The starting design is an 85-residue helical minibinder set against bacterial RuvC, the endonuclease that resolves Holliday junctions.

Target sequence: MIILGIDPGLATIGYGVIDVDKNGKMDCLSYGCIKTESYHSLSTRLRIIYEDMKEIIEKYSPKQVSIEKIFFNKNVTTGISVSHARGVILLAVEQSEIPITEYTPLQLKSKVVGYGHAEKKQVQYMVKNILSLEEVPKPDDAADGLALAICYAYANRGRLYKG

Starting design: NARLLRKFDAYLEELKNAPPEDYAEILDKIGDIVLEAAHGGGSEELLSIMIRRLEELIEYFRELGDYEEVIEYLKIMIDILEKAQ

Co-folded model of the target and the binder:
């Protein structure tokens, strides 16, 4: 089963694509970022996000999307801009009729790391180990995308191949 | 356990007194304490106390109204603590 994980943002959207077999073995198929520049208008940035997200979906044909659930971090302005980008991403995914599951940062830390001192770098280190990668994935947003895909695979262990 | 609970209680009180723009940061700190307690830092008695405190805090925000996101986040913390028991 192919799972697409998405860490939404306006300037940088992280994504990770994994394949999970019947035995629960996870392979990394791809990871990266969609980037938009602040010198573009909001509507132009949203179009870029939409088009690039559709391209990723078309390339990998994921059966499931896992996306970070927004809880407005730090300030209202940042939350508003991320919400715009997130809405466009959700539209692109819904148009392809792919099921969506959402995870908070706390749920992601809990599922991927599973112990009390879970910092961002620990999540990224666990992503490397779980996927048997040579290096911690860069940039950080892409590693977070992979972590969200892994989070879904762990949360639904034993159900990925039913039905 | 006493130090972990004292830090936990301090952040819960900070959340109640904070403006909404600070909630995400404070909840993240509470969440880190929850994960620490759930994975070897806390006794079963500590976990039970923390669950009770989170339930009281959920009721506090429920009575205020329009705090569904905060309540949802607190419920996720309770689920983590319950599964660790």
């Amino acid at each position: 089963m192919i799972i697409l994980g998405i860490d939404p943002g306006l300037a940088t959207i992280g994504y990770g694509v994994i394949d999970v077999d019947k035995n629960g073995k996870m392979d990394c198929l791809s990871y990266g970022c969609i980037k938009t520049e602040s010198y573009h208008s909001l509507s132009t940035r949203l179009r870029i996000i939409y088009e690039d997200m559709k391209e990723i979906i078309e390339k990998y044909s994921p059966k499931q999307v896992s996306i970070e659930k927004i809880f407005f971090n730090k300030n209202v302005t940042t939350g508003i801009s991320v919400s715009h980008a997130r809405g466009v991403i959700l539209l692109a995914v819904e148009q392809s009729e792919i099921p969506i599951t959402e995870y908070t940062p706390l749920q992601l830390k809990s599922k991927v790391v599973g112990y009390g001192h879970a910092e961002k770098k620990q999540v990224q280190y666990m992503v490397k180990n779980i996927l048997s990668l040579e290096e911690v994935p860069k940039p950080d947003d892409a590693a977070d995308g992979l972590a969200l895909a892994i989070c879904y695979a762990y949360a639904n262990r034993g159900r990925l191949y039913k039905g | 356990n006493a130090r972990l609970l004292r830090k936990f209680d301090a952040y819960l009180e900070e959340l109640k007194n904070a403006p909404p723009e600070d909630y995400a940061e404070i909840l993240d700190k509470i969440g880190d304490i929850v994960l620490e307690a759930a994975h070897g830092g806390g006794s079963e008695e500590l976990l039970s106390i923390m669950i009770r405190r989170l339930e009281e805090l959920i009721e506090y925000f429920r009575e205020l109204g329009d705090y569904e996101e905060v309540i949802e986040y607190l419920k996720i913390m309770i689920d983590i603590l319950e599964k660790a028991q």

The binder presents helices 2 and 4 to the target. Its Y23, A24, L27 and E69 gather around F71 in a target loop, while its L35, Y73, I76, M77 and I80 cover L106 on a target helix. Binder D32 and E72 form salt bridges with target K109 and K69, binder H39 rests against target Y115, and binder K83 lies near target K111.

All structures and binding effects here, however believable, are computed and have not been measured. Each step mutates the reference, meaning the best design so far.

## Step 1

What happens with E to D at position 25, S to D at 48 and A to W at 84?

Prediction: The mutations are tolerated, scoring about level with the reference, which stays. Binder D25 gains a salt bridge with target K74, and H39 picks up target S110. But W84 only grazes S110, and position 48, on helix 3, remains out of contact. New contacts need not bring a net gain.

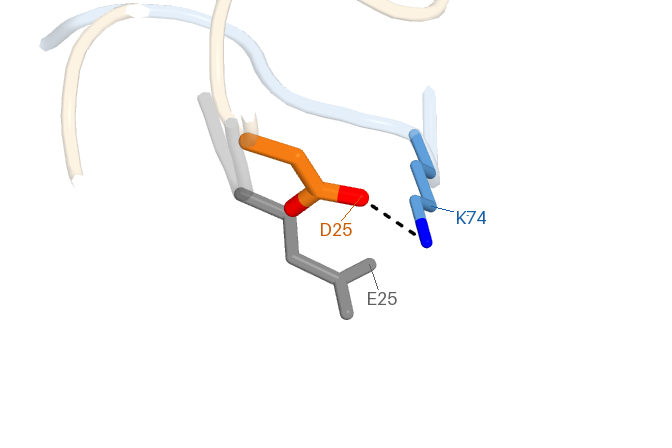
E to D at position 25 beside target K74, with the old side chain gray, the new one orange and target residues blue. Only one of the repeated predictions is pictured each time, with dashes for its possible hydrogen bonds; some don't hold up in repeat predictions, and the text doesn't count them.

## Step 2

How does the binder take A to S at position 24, L to H at 35 and I to L at 76?

Prediction: It scores far below the reference, with no reliable placement on the target. Binder L35 lay across target L106, K109 and S110, where a more polar histidine may fit poorly. Positions 24 and 76 also made contact, so the cause is unresolved.

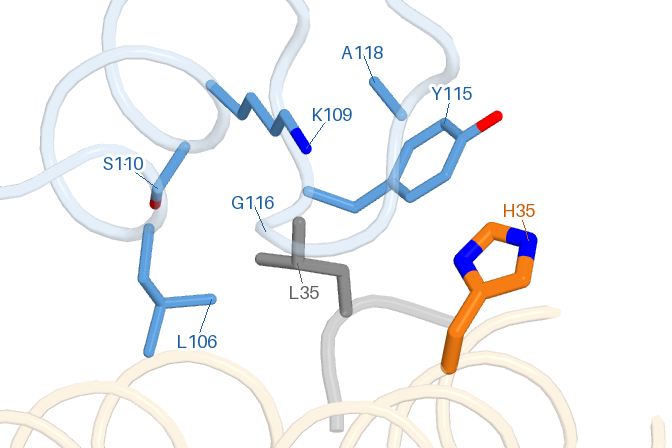
L to H at position 35, with target L106, K109, S110 and Y115.

## Step 3

What about E to S at position 21, G to P at 31 and E to D at 36?

Prediction: The set is very damaging, leaving the binding mode uncertain. These binder residues only brushed the target, so their contacts explain little. Proline lacks a backbone amide hydrogen and may distort helix 2.

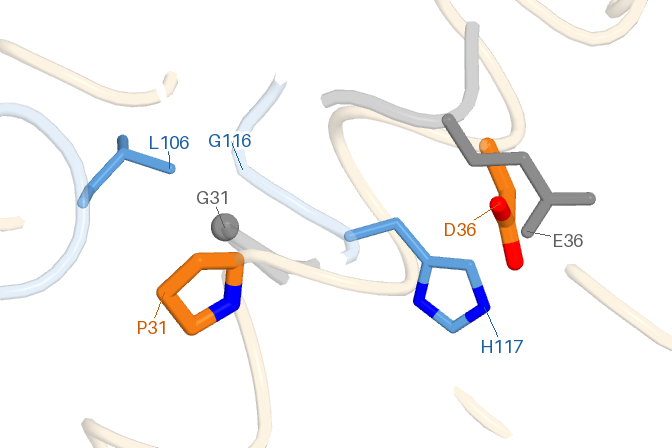
E to D at position 36 and G to P at 31, with target L106, G116 and H117.

## Step 4

Where do D to E at position 28, K to E at 83 and A to W at 84 lead?

Prediction: Binding strengthens, and this design becomes the reference. The longer binder E28 reaches a salt bridge with target K74. At binder position 83, like charges give way to a salt bridge with target K111 and a hydrogen bond to Y115. Binder W84 lies against target G114 and Y115, and H39 hydrogen-bonds to the S110 backbone. Since W84 brought no evident gain in step 1, it may depend on its new partners.

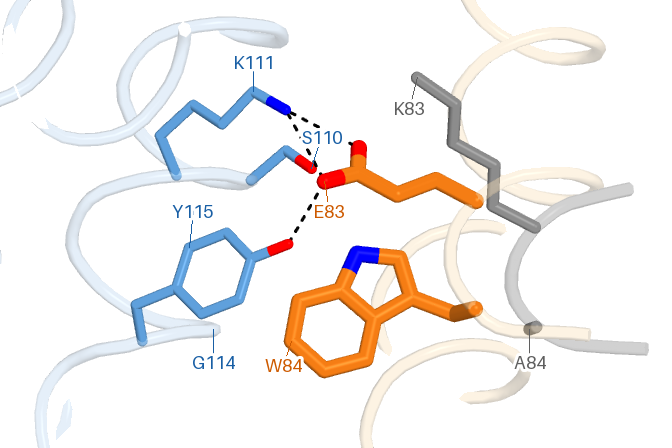
K to E at position 83 and A to W at 84, with target S110, K111, G114 and Y115.

## Step 5

What follows from E to K at position 69, Y to M at 73 and M to K at 77?

Prediction: Affinity is much lower, and no dependable complex emerges. These helix 4 positions covered target F71, F72 and L106. Lysine at 77 may be especially costly, putting a charge where methionine met a leucine.

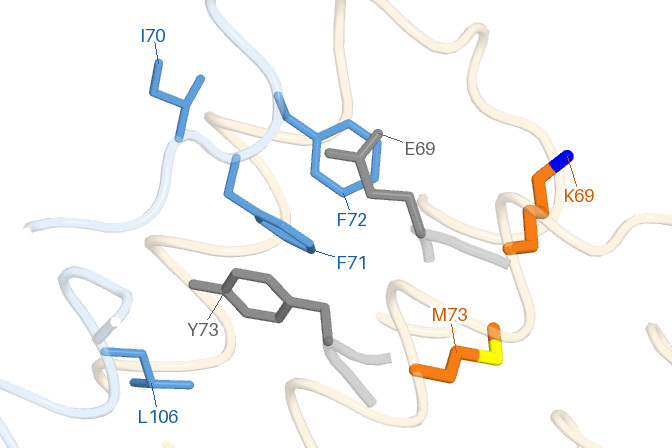
E to K at position 69 and Y to M at 73, overlaid on the earlier pose, with target F71, F72 and L106.

## Step 6

How do E to F at position 72, I to F at 76 and E to K at 83 fare?

Prediction: They weaken binding sharply, and the docking is unreliable. The binder gives up the acids that paired with target K69 and K111, while phenylalanine at 76 may crowd target Q107.

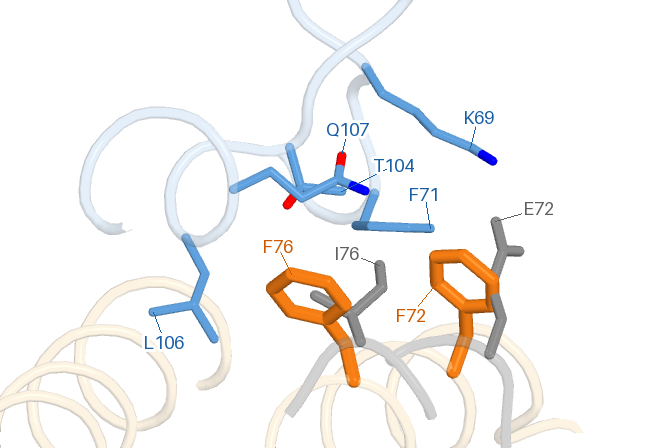
I to F at position 76 and E to F at 72, with target K69, F71, L106 and Q107.

## Step 7

What comes of L to H at position 35, E to K at 69 and I to L at 80?

Prediction: The variant falls far below the reference, without a credible pose. Binder L35 and I80 both covered target L106 and S110, a patch that may need a close nonpolar fit. H35 and K69 each recur from earlier poor scorers, but neither is tested alone.

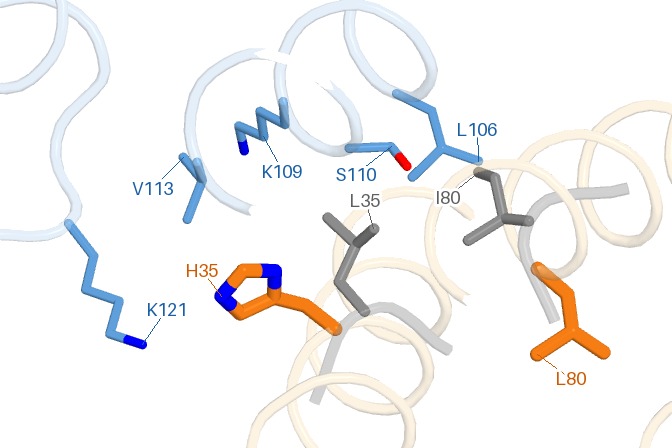
L to H at position 35 and I to L at 80, overlaid on the earlier pose, with target L106, K109 and S110.

## Step 8

And E to V at position 72, Y to K at 73 and M to Y at 77?

Prediction: These are strongly damaging, with no trustworthy arrangement of the two chains. The binder loses its acid opposite target K69, and puts a charge and a rigid ring where it covered target F71 and L106. Any of these could be responsible.

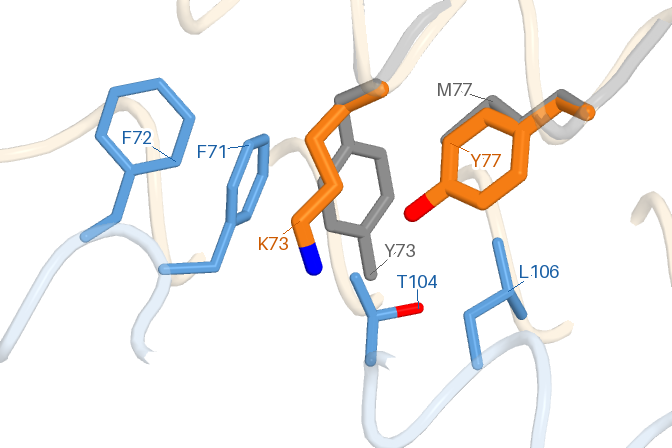
Y to K at position 73 and M to Y at 77, overlaid on the earlier pose, with target F71, F72 and L106.

## Step 9

What is the effect of Y to E at position 23, E to D at 28 and E to A at 72?

Prediction: Affinity is far lower, and the binder's placement is in doubt. Its Y23 leaned on target F72, which an acid would probably cover poorly. The other mutations shorten or remove the binder's partners for target K74 and K69.

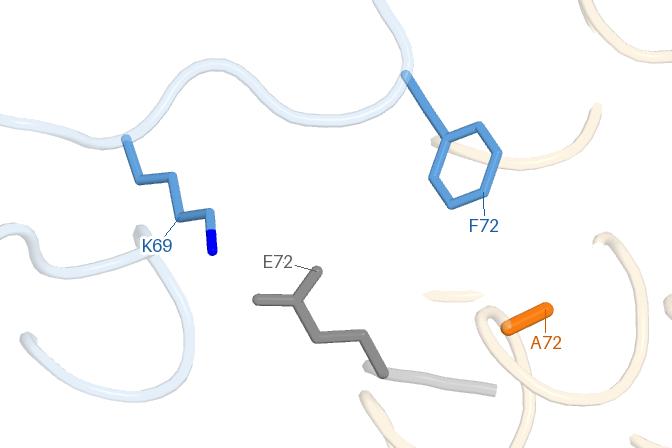
E to A at position 72, overlaid on the earlier pose, with target K69 and F72.

## Step 10

How does the design respond to L to F at position 27, E to N at 44 and Y to M at 73?

Prediction: It scores above the reference and replaces it. Binder F27 keeps leucine's contact with target F72, now ring against ring. Binder M73 meets target F71 and F72, where tyrosine met F71 and L106, and position 44 stays clear of the target. Snugger packing around the phenylalanines is a plausible cause, and M73 alone seems unlikely to explain step 5.

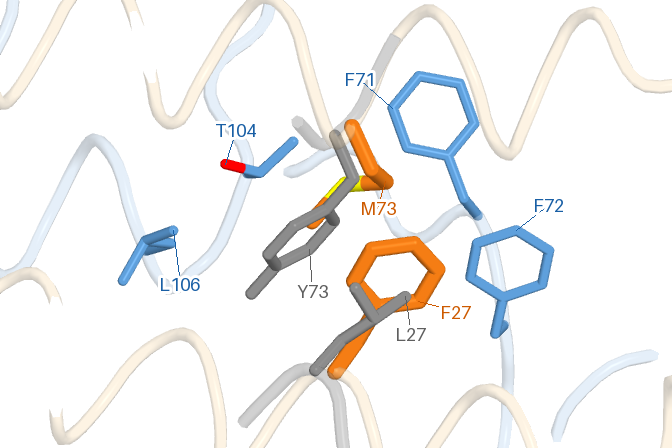
Y to M at position 73 and L to F at 27, with target F71, F72, T104 and L106.

## Step 11

What do A to N at position 24, H to T at 39 and E to A at 69 do?

Prediction: Binding weakens greatly, and no convincing complex forms. Binder H39 hydrogen-bonded to the target's S110 backbone and touched V113 and G114, which threonine may be too short to do. Asparagine at 24 may crowd target F72, N73 and K74, while A69 trims a side chain that met F71 and F72.

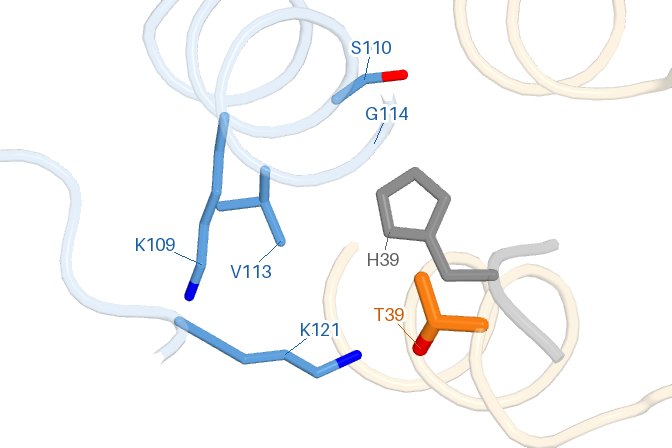
H to T at position 39, overlaid on the earlier pose, with target S110, V113 and G114.

## Step 12

Now, what of A to V at position 24, V to Y at 70 and E to F at 72?

Prediction: The combination is very damaging and leaves the pose unresolved. Binder A24 and V70 sat against target F72, and E72 against F71. Every replacement is bulkier, which suggests crowding around this loop.

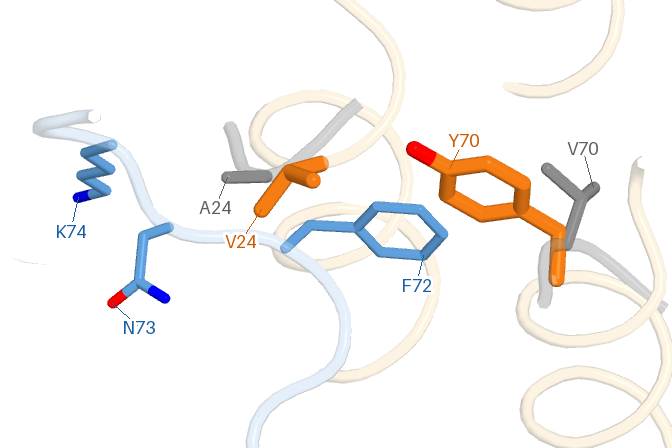
A to V at position 24 and V to Y at 70, overlaid on the earlier pose, with target F72, N73 and K74.

## Step 13

What results from E to D at position 25, E to R at 55 and E to A at 69?

Prediction: The set is advantageous and becomes the reference. Binder D25 forms a salt bridge with target K74, which glutamate scarcely touched. A69 lets go of target F71 but keeps F72, perhaps sparing a charge from burial, and position 55 makes no steady contact. D25 and A69 both appeared earlier in sets that brought no gain, so context seems to matter.

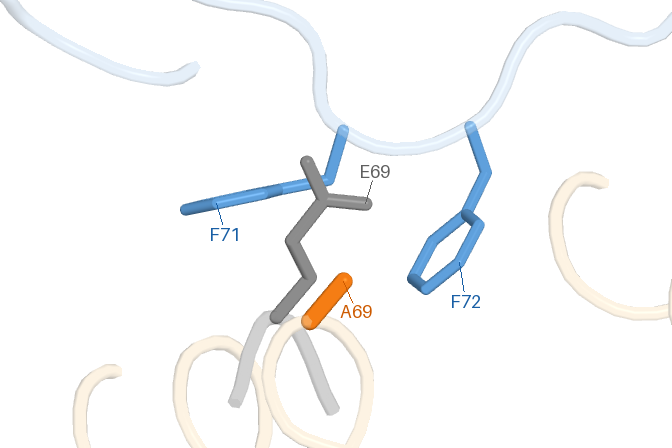
E to A at position 69, with target F71 and F72.

## Step 14

Where do Y to R at position 11, M to Y at 73 and W to A at 84 leave the design?

Prediction: It scores below the reference. Binder Y73 adds contacts with target T104 and L106, and H39 shifts toward target Y115. However, A84 loses target G114 and Y115, and E83 loses its hydrogen bond to Y115. These losses may outweigh the gains, although R11, away from the interface on helix 1, could affect the fold.

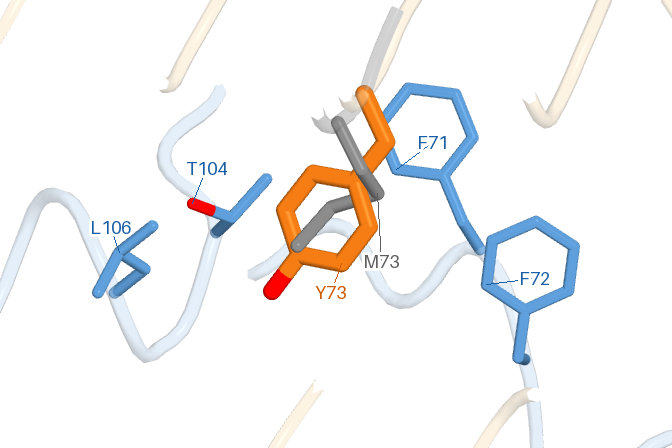
M to Y at position 73, with target F71, F72, T104 and L106.

## Step 15

What happens given E to L at position 28, D to R at 32 and A to I at 69?

Prediction: Affinity is much lower, with no well-defined pose. Binder L28 cannot pair with target K74, R32 brings a positive charge near target K109, and branched I69 may fit awkwardly against target F72.

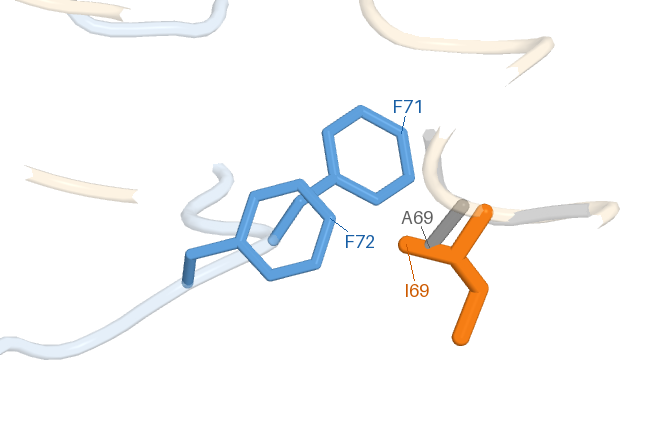
A to I at position 69, overlaid on the earlier pose, with target F71 and F72.

## Step 16

How about A to R at position 24, A to P at 69 and I to M at 80?

Prediction: These weaken binding severely. Binder R24 still touches the target loop, but brings its positive charge near target K74, and both D25 and E28 lose their salt bridges to that lysine. Binder M80 keeps target L106 but loses S110. P69 still meets target F72, though it may strain helix 4.

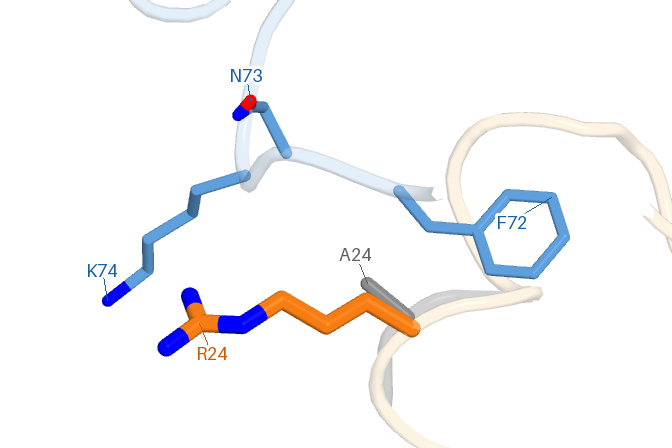
A to R at position 24, with target F72, N73 and K74.

## Step 17

What do Y to F at position 23, E to D at 28 and E to Q at 83 bring?

Prediction: Affinity is lower than the reference's. Binder F23 preserves the contact with target F72, but the shorter D28 no longer reaches K74. Neutral Q83 loses its bonds to target K111 and Y115, and binder W84 slips off Y115. Both the length and the charge of these acids appear to count.

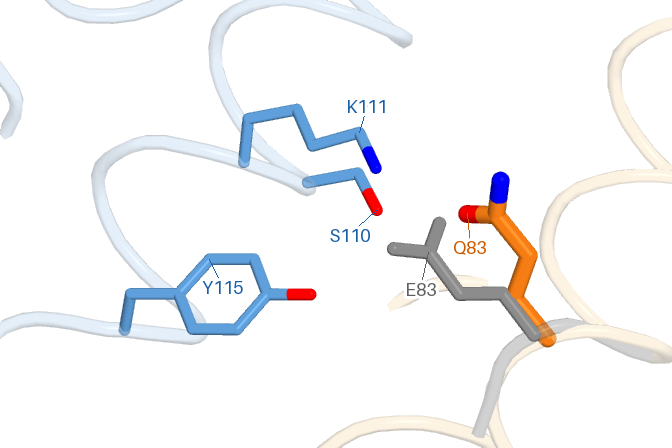
E to Q at position 83, with target S110, K111 and Y115.

## The final design

The best design is the one from step 13, carrying the mutations of steps 4, 10 and 13. It scores far above the start, with a confidently modelled interface.

Final sequence: NARLLRKFDAYLEELKNAPPEDYADIFEKIGDIVLEAAHGGGSNELLSIMIRRLRELIEYFRELGDYEAVIEMLKIMIDILEEWQ

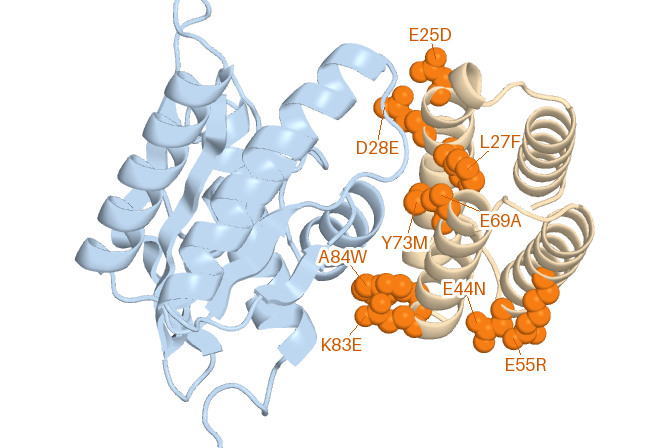
The final complex, with the target pale blue, the binder pale orange and side chains that differ from the start as orange spheres.

## What this target wants

Because mutations came in groups, each position's role is an inference. Around target F71 and F72, the predictions favor aromatics at binder positions 23 and 27, methionine at 73, and small side chains at 24, 69 and 70. Along the target helix, they favor keeping binder L35, I76, M77 and I80 over L106, Q107 and S110, with H39 bonded to the S110 backbone and W84 against G114 and Y115.

They also favor acids facing the target's lysines: D25 and E28 for K74, and E83 for K111. Every set that replaced binder E72 scored far lower. The predictions argue against positive charges near those lysines, charges on the L106 patch, extra bulk at binder positions 24 and 70, and proline in the contacting helices.